The surface covered by this nanobody has two parts: the polar face of a helix, rich in glutamine and glutamate, and a neighbouring stretch of β-sheet with a few loop residues nearby. It belongs to the type II secretion system protein M, subtype b, of Desulfosoma caldarium.

Target sequence: MGVWGRRTRRWTAIAVLATGLWVVWYMVQCAPKMEAASSAEASVNLQKTKQDKLRRQIAKIREDLSHQGQLAEELGRVEQLLLEAKSLDDAASKMQQRLQESFEKAGLQVQAYNVLNPTAWEEIPMAQVEFRLSANPSALAELLKVLEEDEKLIRVESLSVVYRPAKDFPLFVTLRVGTLFVDTTSLKTVLNQASQN

Starting nanobody: QVQLVESGGGSAQPGGSLRLSCAVSGSEFKIKSMGWFRQAPGKQRELVARIRFEGGTKNYADSVKGRFTISRDNGWNTVYLQSNSLKPEDSAVYYCNVQAKEKNSRMYELYWGQGTQVTVSS

A model of the two together, with the target as the first chain:
Amino acid sequence: MGVWGRRTRRWTAIAVLATGLWVVWYMVQCAPKMEAASSAEASVNLQKTKQDKLRRQIAKIREDLSHQGQLAEELGRVEQLLLEAKSLDDAASKMQQRLQESFEKAGLQVQAYNVLNPTAWEEIPMAQVEFRLSANPSALAELLKVLEEDEKLIRVESLSVVYRPAKDFPLFVTLRVGTLFVDTTSLKTVLNQASQN
Amino acid sequence: QVQLVESGGGSAQPGGSLRLSCAVSGSEFKIKSMGWFRQAPGKQRELVARIRFEGGTKNYADSVKGRFTISRDNGWNTVYLQSNSLKPEDSAVYYCNVQAKEKNSRMYELYWGQGTQVTVSS
């Protein structure tokens, strides 16, 4: 005796099919938003590239500290990549000044900046600054070029671009950047003493 | 709350001079830098000169180096742009810019003046 279940099984089968079709339709509706977000992910890939470069350089520094005769030259290379700074606050100030000058030359409008609380990257202190910029599309392309071509190690923590209709500068950019702070004076003293021995 | 008063714009002959002045008023601000930008019709706003209050460092656009001088009045929040050897290409609206932080804020913001017209007749 299973007669009472036949209508119920048809309704459950219809519900499963409808749910499955609705899930497929929902996934189709989300696909354009996922593809539309791909341009925002290009900025994340730039950030990852800078982050990976920085990680490799830190690992090289650690390895070279174990090799007495070669460390002074590698320290000099690291120092060229770091902003000369006396403290985390000084590092933030110098990074802010350097980048603001570059952004203004590139045609971006620097609307505001904020010195954020420091953080750490791989146990090394990192100063952070957040910029609020206004740009047109060509200036946004120059922003990406400035960030990639900077000789100093400046990590892009986040990049957000919002379009709002405006005559001259329709792109509102929020950019968070960081730079490492390392007291190389103490490291140089230790390495110079070791090389003399 | 930050108030900017610009003055000194107007017309000049080629080779002439103008002195632009910008005074910042209001209470409870820390000024990081002041500067001048300009915008000609159909062009983007560009930096002309900036002076940082700490250390007195000055930056100039390449197009005005040697002709324009930015300076600050000691003890006052006033900057000047002495614009010499003016060219027709210098004709633009000149905007004063202040980068400052309010007392209870952690954010430095840029404040803009209303703009003053500089016209160098041919």

All structures and effects on binding described here come from computational prediction, not from laboratory measurement. Residues are numbered sequentially along each chain, without an antibody numbering scheme.

At the start, the binder's CDR3 loop runs along the target strand from Val110 to Val115, while CDR2 and framework residue Phe37 meet the helix. This nanobody is the first working design, the one against which mutations are judged until something outperforms it.

## Design 1: E109L

What happens when the binder's Glu109, a CDR3 residue resting against target Ala112, becomes leucine? Predicted binding is unchanged, and the mutation is not kept. Leucine only grazes target Gln111 and Ala112, while binder Asn59 gains packing against target Glu101. The charge at position 109 seems dispensable.

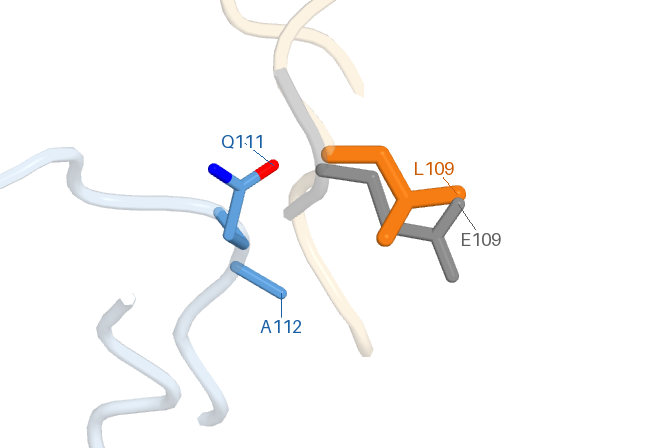
E109L beside target Gln111 and Ala112, with the old side chain in gray, the new one in orange and target residues in blue. Here and below, any dashes link polar atoms that lie close in one sampled model; the text counts only contacts that most of the models share.

## Design 2: M107S

Binder Met107, in CDR3, lies against target Ala112 and Arg132, so how does serine fare in its place? M107S is predicted to impair binding and is dropped. The model cannot place this variant reliably, but a likely reason is that a short, polar side chain leaves uncovered the patch of sheet that methionine reaches.

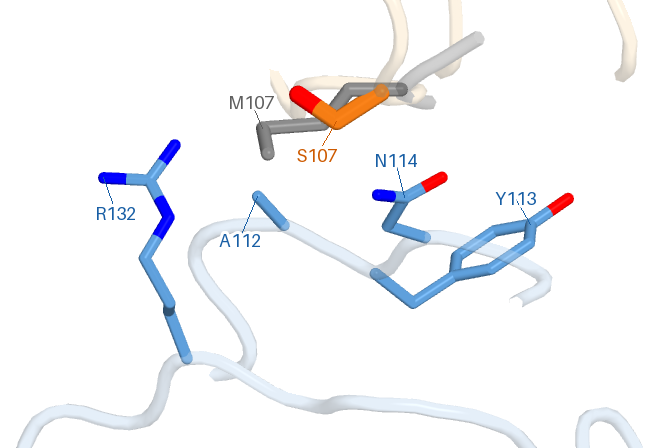
M107S with target Ala112, Tyr113, Asn114 and Arg132.

## Design 3: R50G

What follows if glycine replaces CDR2 residue Arg50, which forms a salt bridge with target Glu104? The design is inferior by the score, so Arg50 stays. No dependable binding geometry emerges. Glycine has no side chain to pair with the glutamate, and its flexibility may also loosen the binder's backbone.

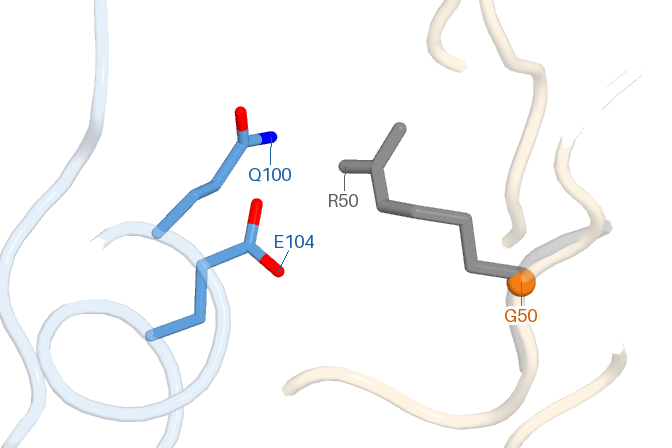
R50G laid onto the working design's pose, with target Gln100 and Glu104.

## Design 4: M107K

How does lysine compare with binder Met107 against target Ala112 and Arg132? Predicted binding is reduced, and the working design stands. The new contacts are too uncertain to describe. Lysine is long and flexible like methionine, but it would bring a positive charge close to the target's arginine, which is plausibly unfavorable.

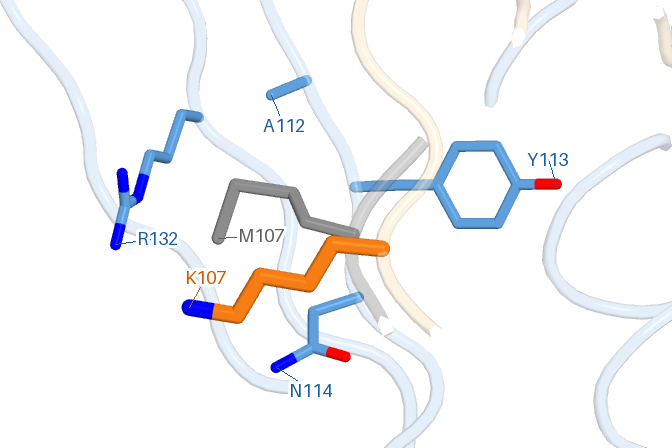
M107K laid onto the working design's pose, with target Ala112, Tyr113, Asn114 and Arg132.

## Design 5: R106H

Arg106 in CDR3 only brushes target Asn114, Val115 and Leu116, so what does histidine do here? The mutation is predicted to be neutral and is set aside. Histidine retains a faint contact with target Asn114, and binder Asn59 settles against target Glu101. The arginine apparently has little to lose.

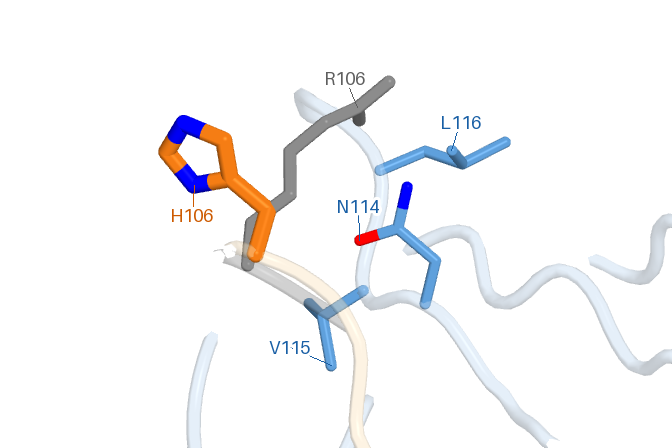
R106H near target Asn114, Val115 and Leu116.

## Design 6: R106I

What if the same lightly engaged Arg106 becomes isoleucine, which is branched and nonpolar? The two designs are level by the score, so arginine remains. Isoleucine does pack against target Asn114, and binder Gln44 gains a hydrogen bond to the backbone of target Asp168 and contact with target Phe169. Added contacts in a model need not bring an advantage.

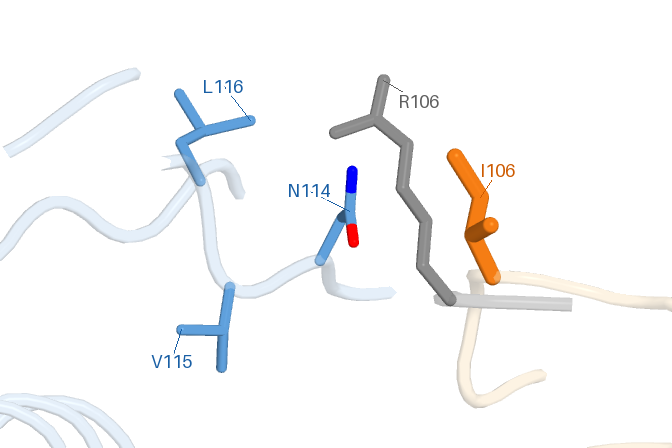
R106I near target Asn114, Val115 and Leu116.

## Design 7: R106Q

How does glutamine, polar but uncharged, serve where binder Arg106 skims target residues 114 to 116? Predicted binding is unchanged, and R106Q is not carried forward. Glutamine just reaches target Asn114, while binder Asn59 picks up packing with target Glu101. Three different replacements with the same result suggest a tolerant position.

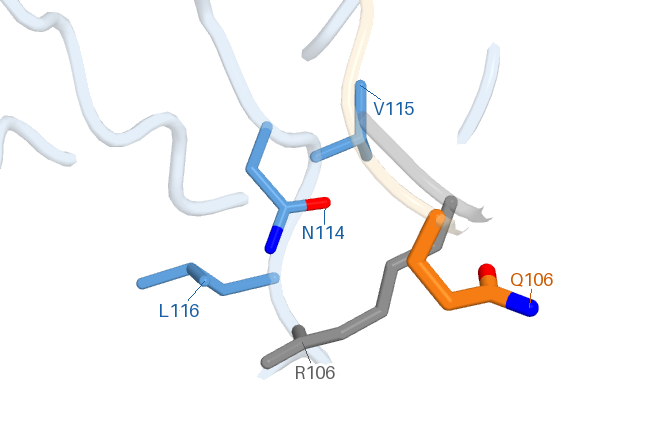
R106Q near target Asn114, Val115 and Leu116.

## Design 8: Y108E

Binder Tyr108 packs against target Tyr113, and their backbones share a hydrogen bond, so what is the effect of glutamate? Y108E is predicted to be deleterious and is discarded. With no trustworthy pose, the cause is open: it could be the loss of the ring, or the cost of bringing a charge into a closely paired stretch of backbone.

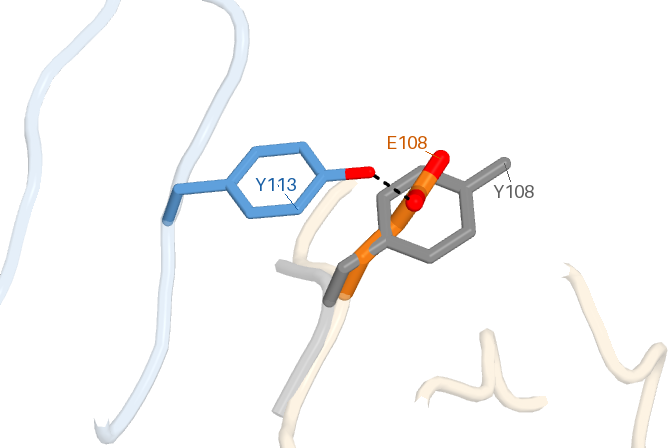
Y108E with target Tyr113.

## Design 9: K32L

What comes of putting leucine at CDR1 residue Lys32, which lightly touches target Ser93, Gln96 and Tyr113? The design is neither superior nor inferior by the score, and Lys32 is retained. The variant's placement on the target is uncertain, so contacts cannot explain the tie.

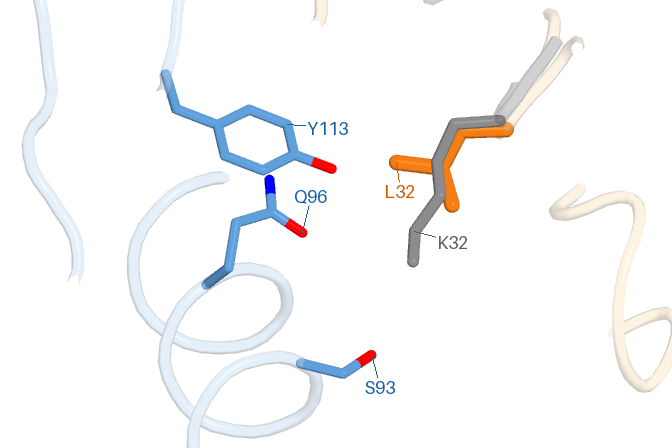
K32L with target Ser93, Gln96 and Tyr113.

## Design 10: M107W

What does tryptophan do in place of binder Met107, next to target Ala112 and Arg132? M107W is predicted to improve binding, and this becomes the working design. Tryptophan keeps both contacts and extends to target Tyr113, Asn114 and Glu130, although binder Asn59 loses its hydrogen bond to target Glu101.

The broad, flat indole probably covers more of the sheet, and aromatic rings are good partners for arginine. A preference for a large, uncharged side chain also fits the results with serine and lysine.

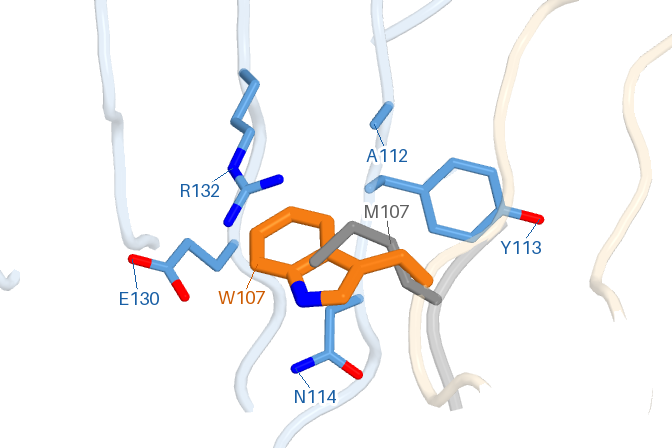
M107W with target Ala112, Tyr113, Asn114, Glu130 and Arg132.

## Design 11: L110N

Binder Leu110 rests on target Val110 and Gln111 and pairs with the latter through a backbone hydrogen bond, so how does asparagine compare? It is superior by the score, and the working design is now M107W+L110N. Asparagine preserves the backbone pairing and trades leucine's packing for a hydrogen bond to the backbone of target Val110. An available backbone group on a strand may be better served by a polar amide than by a hydrocarbon.

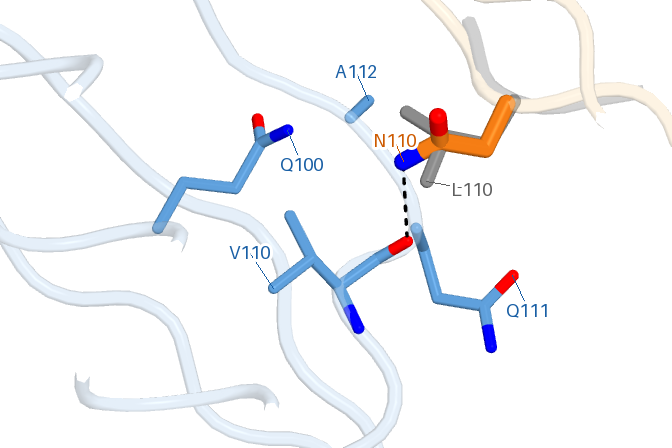
L110N with target Gln100, Val110, Gln111 and Ala112.

## Design 12: Y108A

What happens when binder Tyr108, the packing and backbone partner of target Tyr113, is cut down to alanine? The mutation is predicted to be neutral and is not adopted. Alanine maintains both the hydrogen bond and the packing, so the ring seems unnecessary here. This points to charge as the trouble with Y108E, though that mutation was made before M107W+L110N was present.

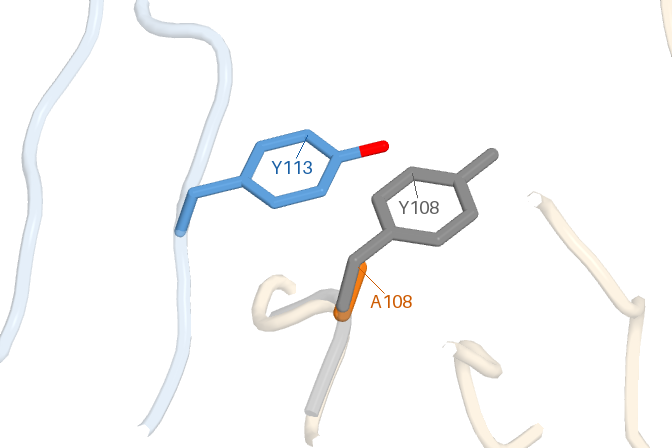
Y108A with target Tyr113.

## Design 13: R52L

In the working design, CDR2 residue Arg52 lies against target Gln97 and forms a salt bridge with Glu101, so what does leucine change? Predicted binding stays about the same, and leucine is not kept. It scarcely reaches Gln97 and cannot form the salt bridge, but binder Asn59 regains its hydrogen bond to target Glu101, which may compensate.

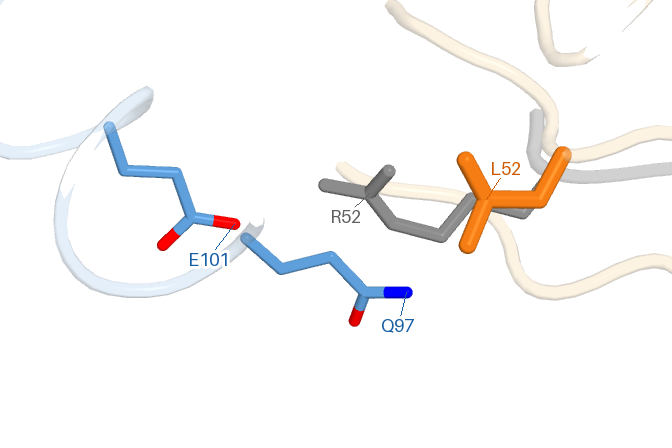
R52L with target Gln97 and Glu101.

## Design 14: K101R

The binder's Lys101, in CDR3, has no consistent contact with the target, so how does arginine fare? K101R is predicted to be neutral, leaving the working design as it is. Arginine finds no steady partner either, and exchanging one positive side chain for another presumably alters little that the target encounters.

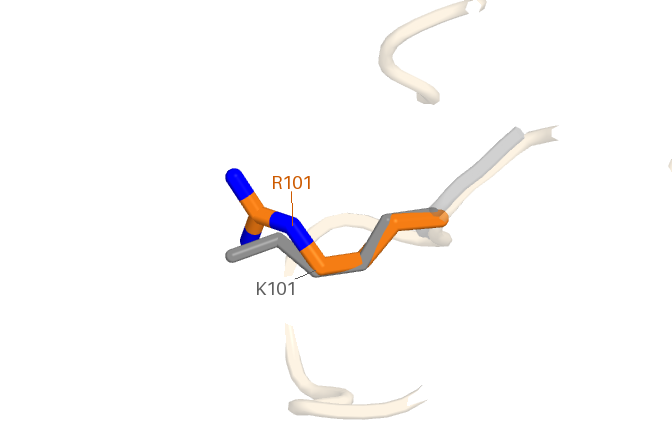
K101R, with no target residue close enough to be drawn.

## Design 15: E109I

What results from isoleucine at binder Glu109, which leans on target Ala112? The designs tie by the score, and glutamate stays. Like leucine before it, isoleucine makes only glancing contact with target Gln111 and Ala112. Side chains alternate direction along a strand, so this one may point away from any useful nonpolar surface.

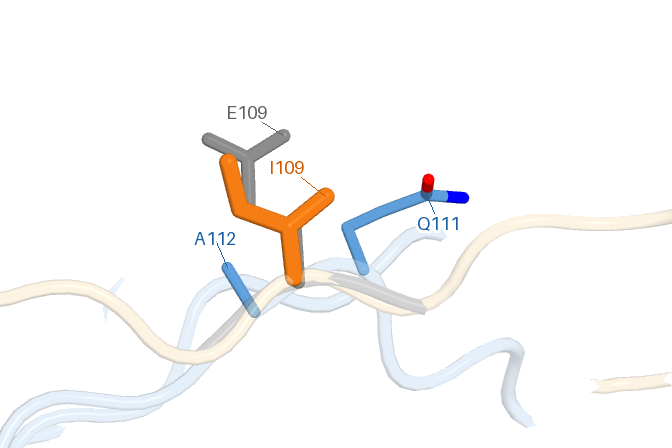
E109I with target Gln111 and Ala112.

## Design 16: K32N

Binder Lys32 now grazes target Ser93, Gln97 and Tyr113, so what does the shorter asparagine do? Predicted binding is unchanged, and the mutation is left out. Asparagine forms a hydrogen bond to target Tyr113, but binder Phe37 loses its packing with target Glu104, and binder Arg52 its salt bridge with target Glu101. The gain and the losses may cancel.

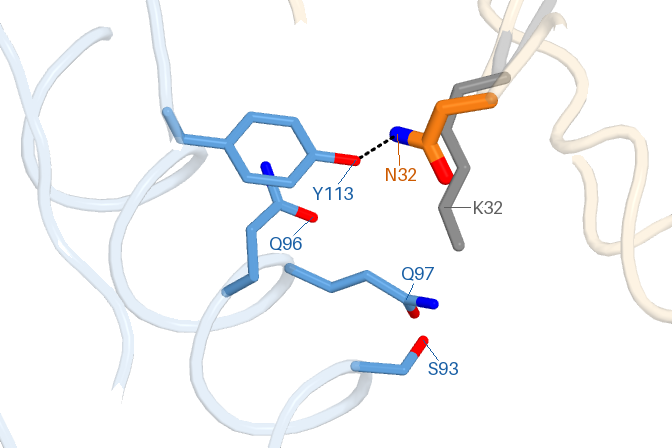
K32N with target Ser93, Gln96, Gln97 and Tyr113.

## Design 17: R52Y

How does tyrosine perform in place of binder Arg52, which contacts target Gln97 and pairs with the charge of Glu101? Predicted binding is improved, and R52Y joins the working design. Tyrosine still lies against Gln97 and forms hydrogen bonds to target Gln100 and Glu101. Elsewhere, binder Lys32 packs against target Gln97 and Tyr113, and binder Gln44 against target Phe169, while binder Phe37 loses its contact with target Glu104.

A rigid ring tipped with a hydroxyl probably suits this polar helix because it offers packing and hydrogen bonding together, which leucine cannot.

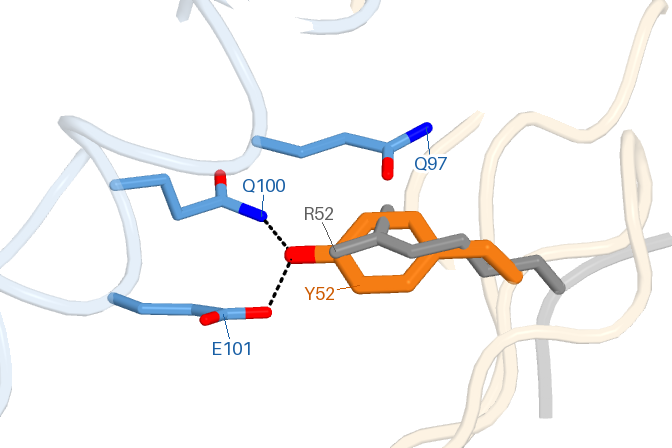
R52Y with target Gln97, Gln100 and Glu101.

## What this target wants from a binder

The best design overall is R52Y+M107W+L110N. It is far superior to the starting nanobody by the score, and its interface is predicted with confidence.

Final sequence: QVQLVESGGGSAQPGGSLRLSCAVSGSEFKIKSMGWFRQAPGKQRELVARIYFEGGTKNYADSVKGRFTISRDNGWNTVYLQSNSLKPEDSAVYYCNVQAKEKNSRWYENYWGQGTQVTVSS

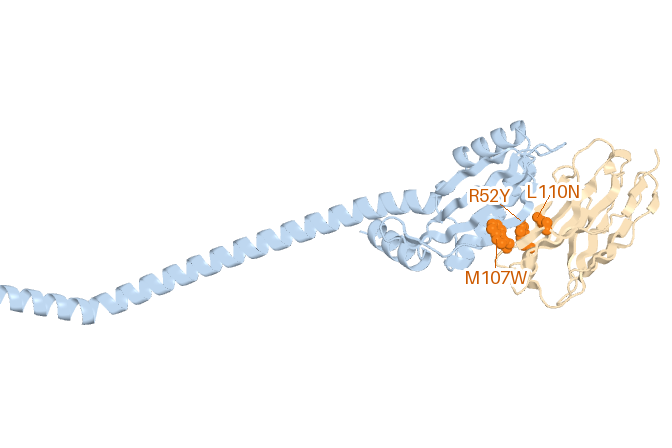
The whole final complex, with the target in pale blue, the binder in pale orange and the side chains of R52Y+M107W+L110N as orange spheres.

On the sheet, the predictions favor a large aromatic side chain at binder position 107, spanning target Ala112 to Asn114 and reaching Glu130 and Arg132. They also favor hydrogen bonds to the strand's backbone: binder position 108 pairs with target Tyr113 whether it is tyrosine or alanine, and binder Asn110 bonds to target Val110.

On the helix, they favor polar partners. Binder Arg50 supplies a positive charge for target Glu104, and binder Tyr52 combines packing against target Gln97 with hydrogen bonds to Gln100 and Glu101. Binder Gln99 links the two surfaces through target Gln100 and Tyr113, though no mutation tests its importance.

The changes to avoid, according to the predictions, are a small polar or positively charged residue at binder position 107, glutamate at 108, and glycine in place of Arg50. The substitutions tried at binder positions 32, 101, 106 and 109 make little predicted difference, even when they add contacts.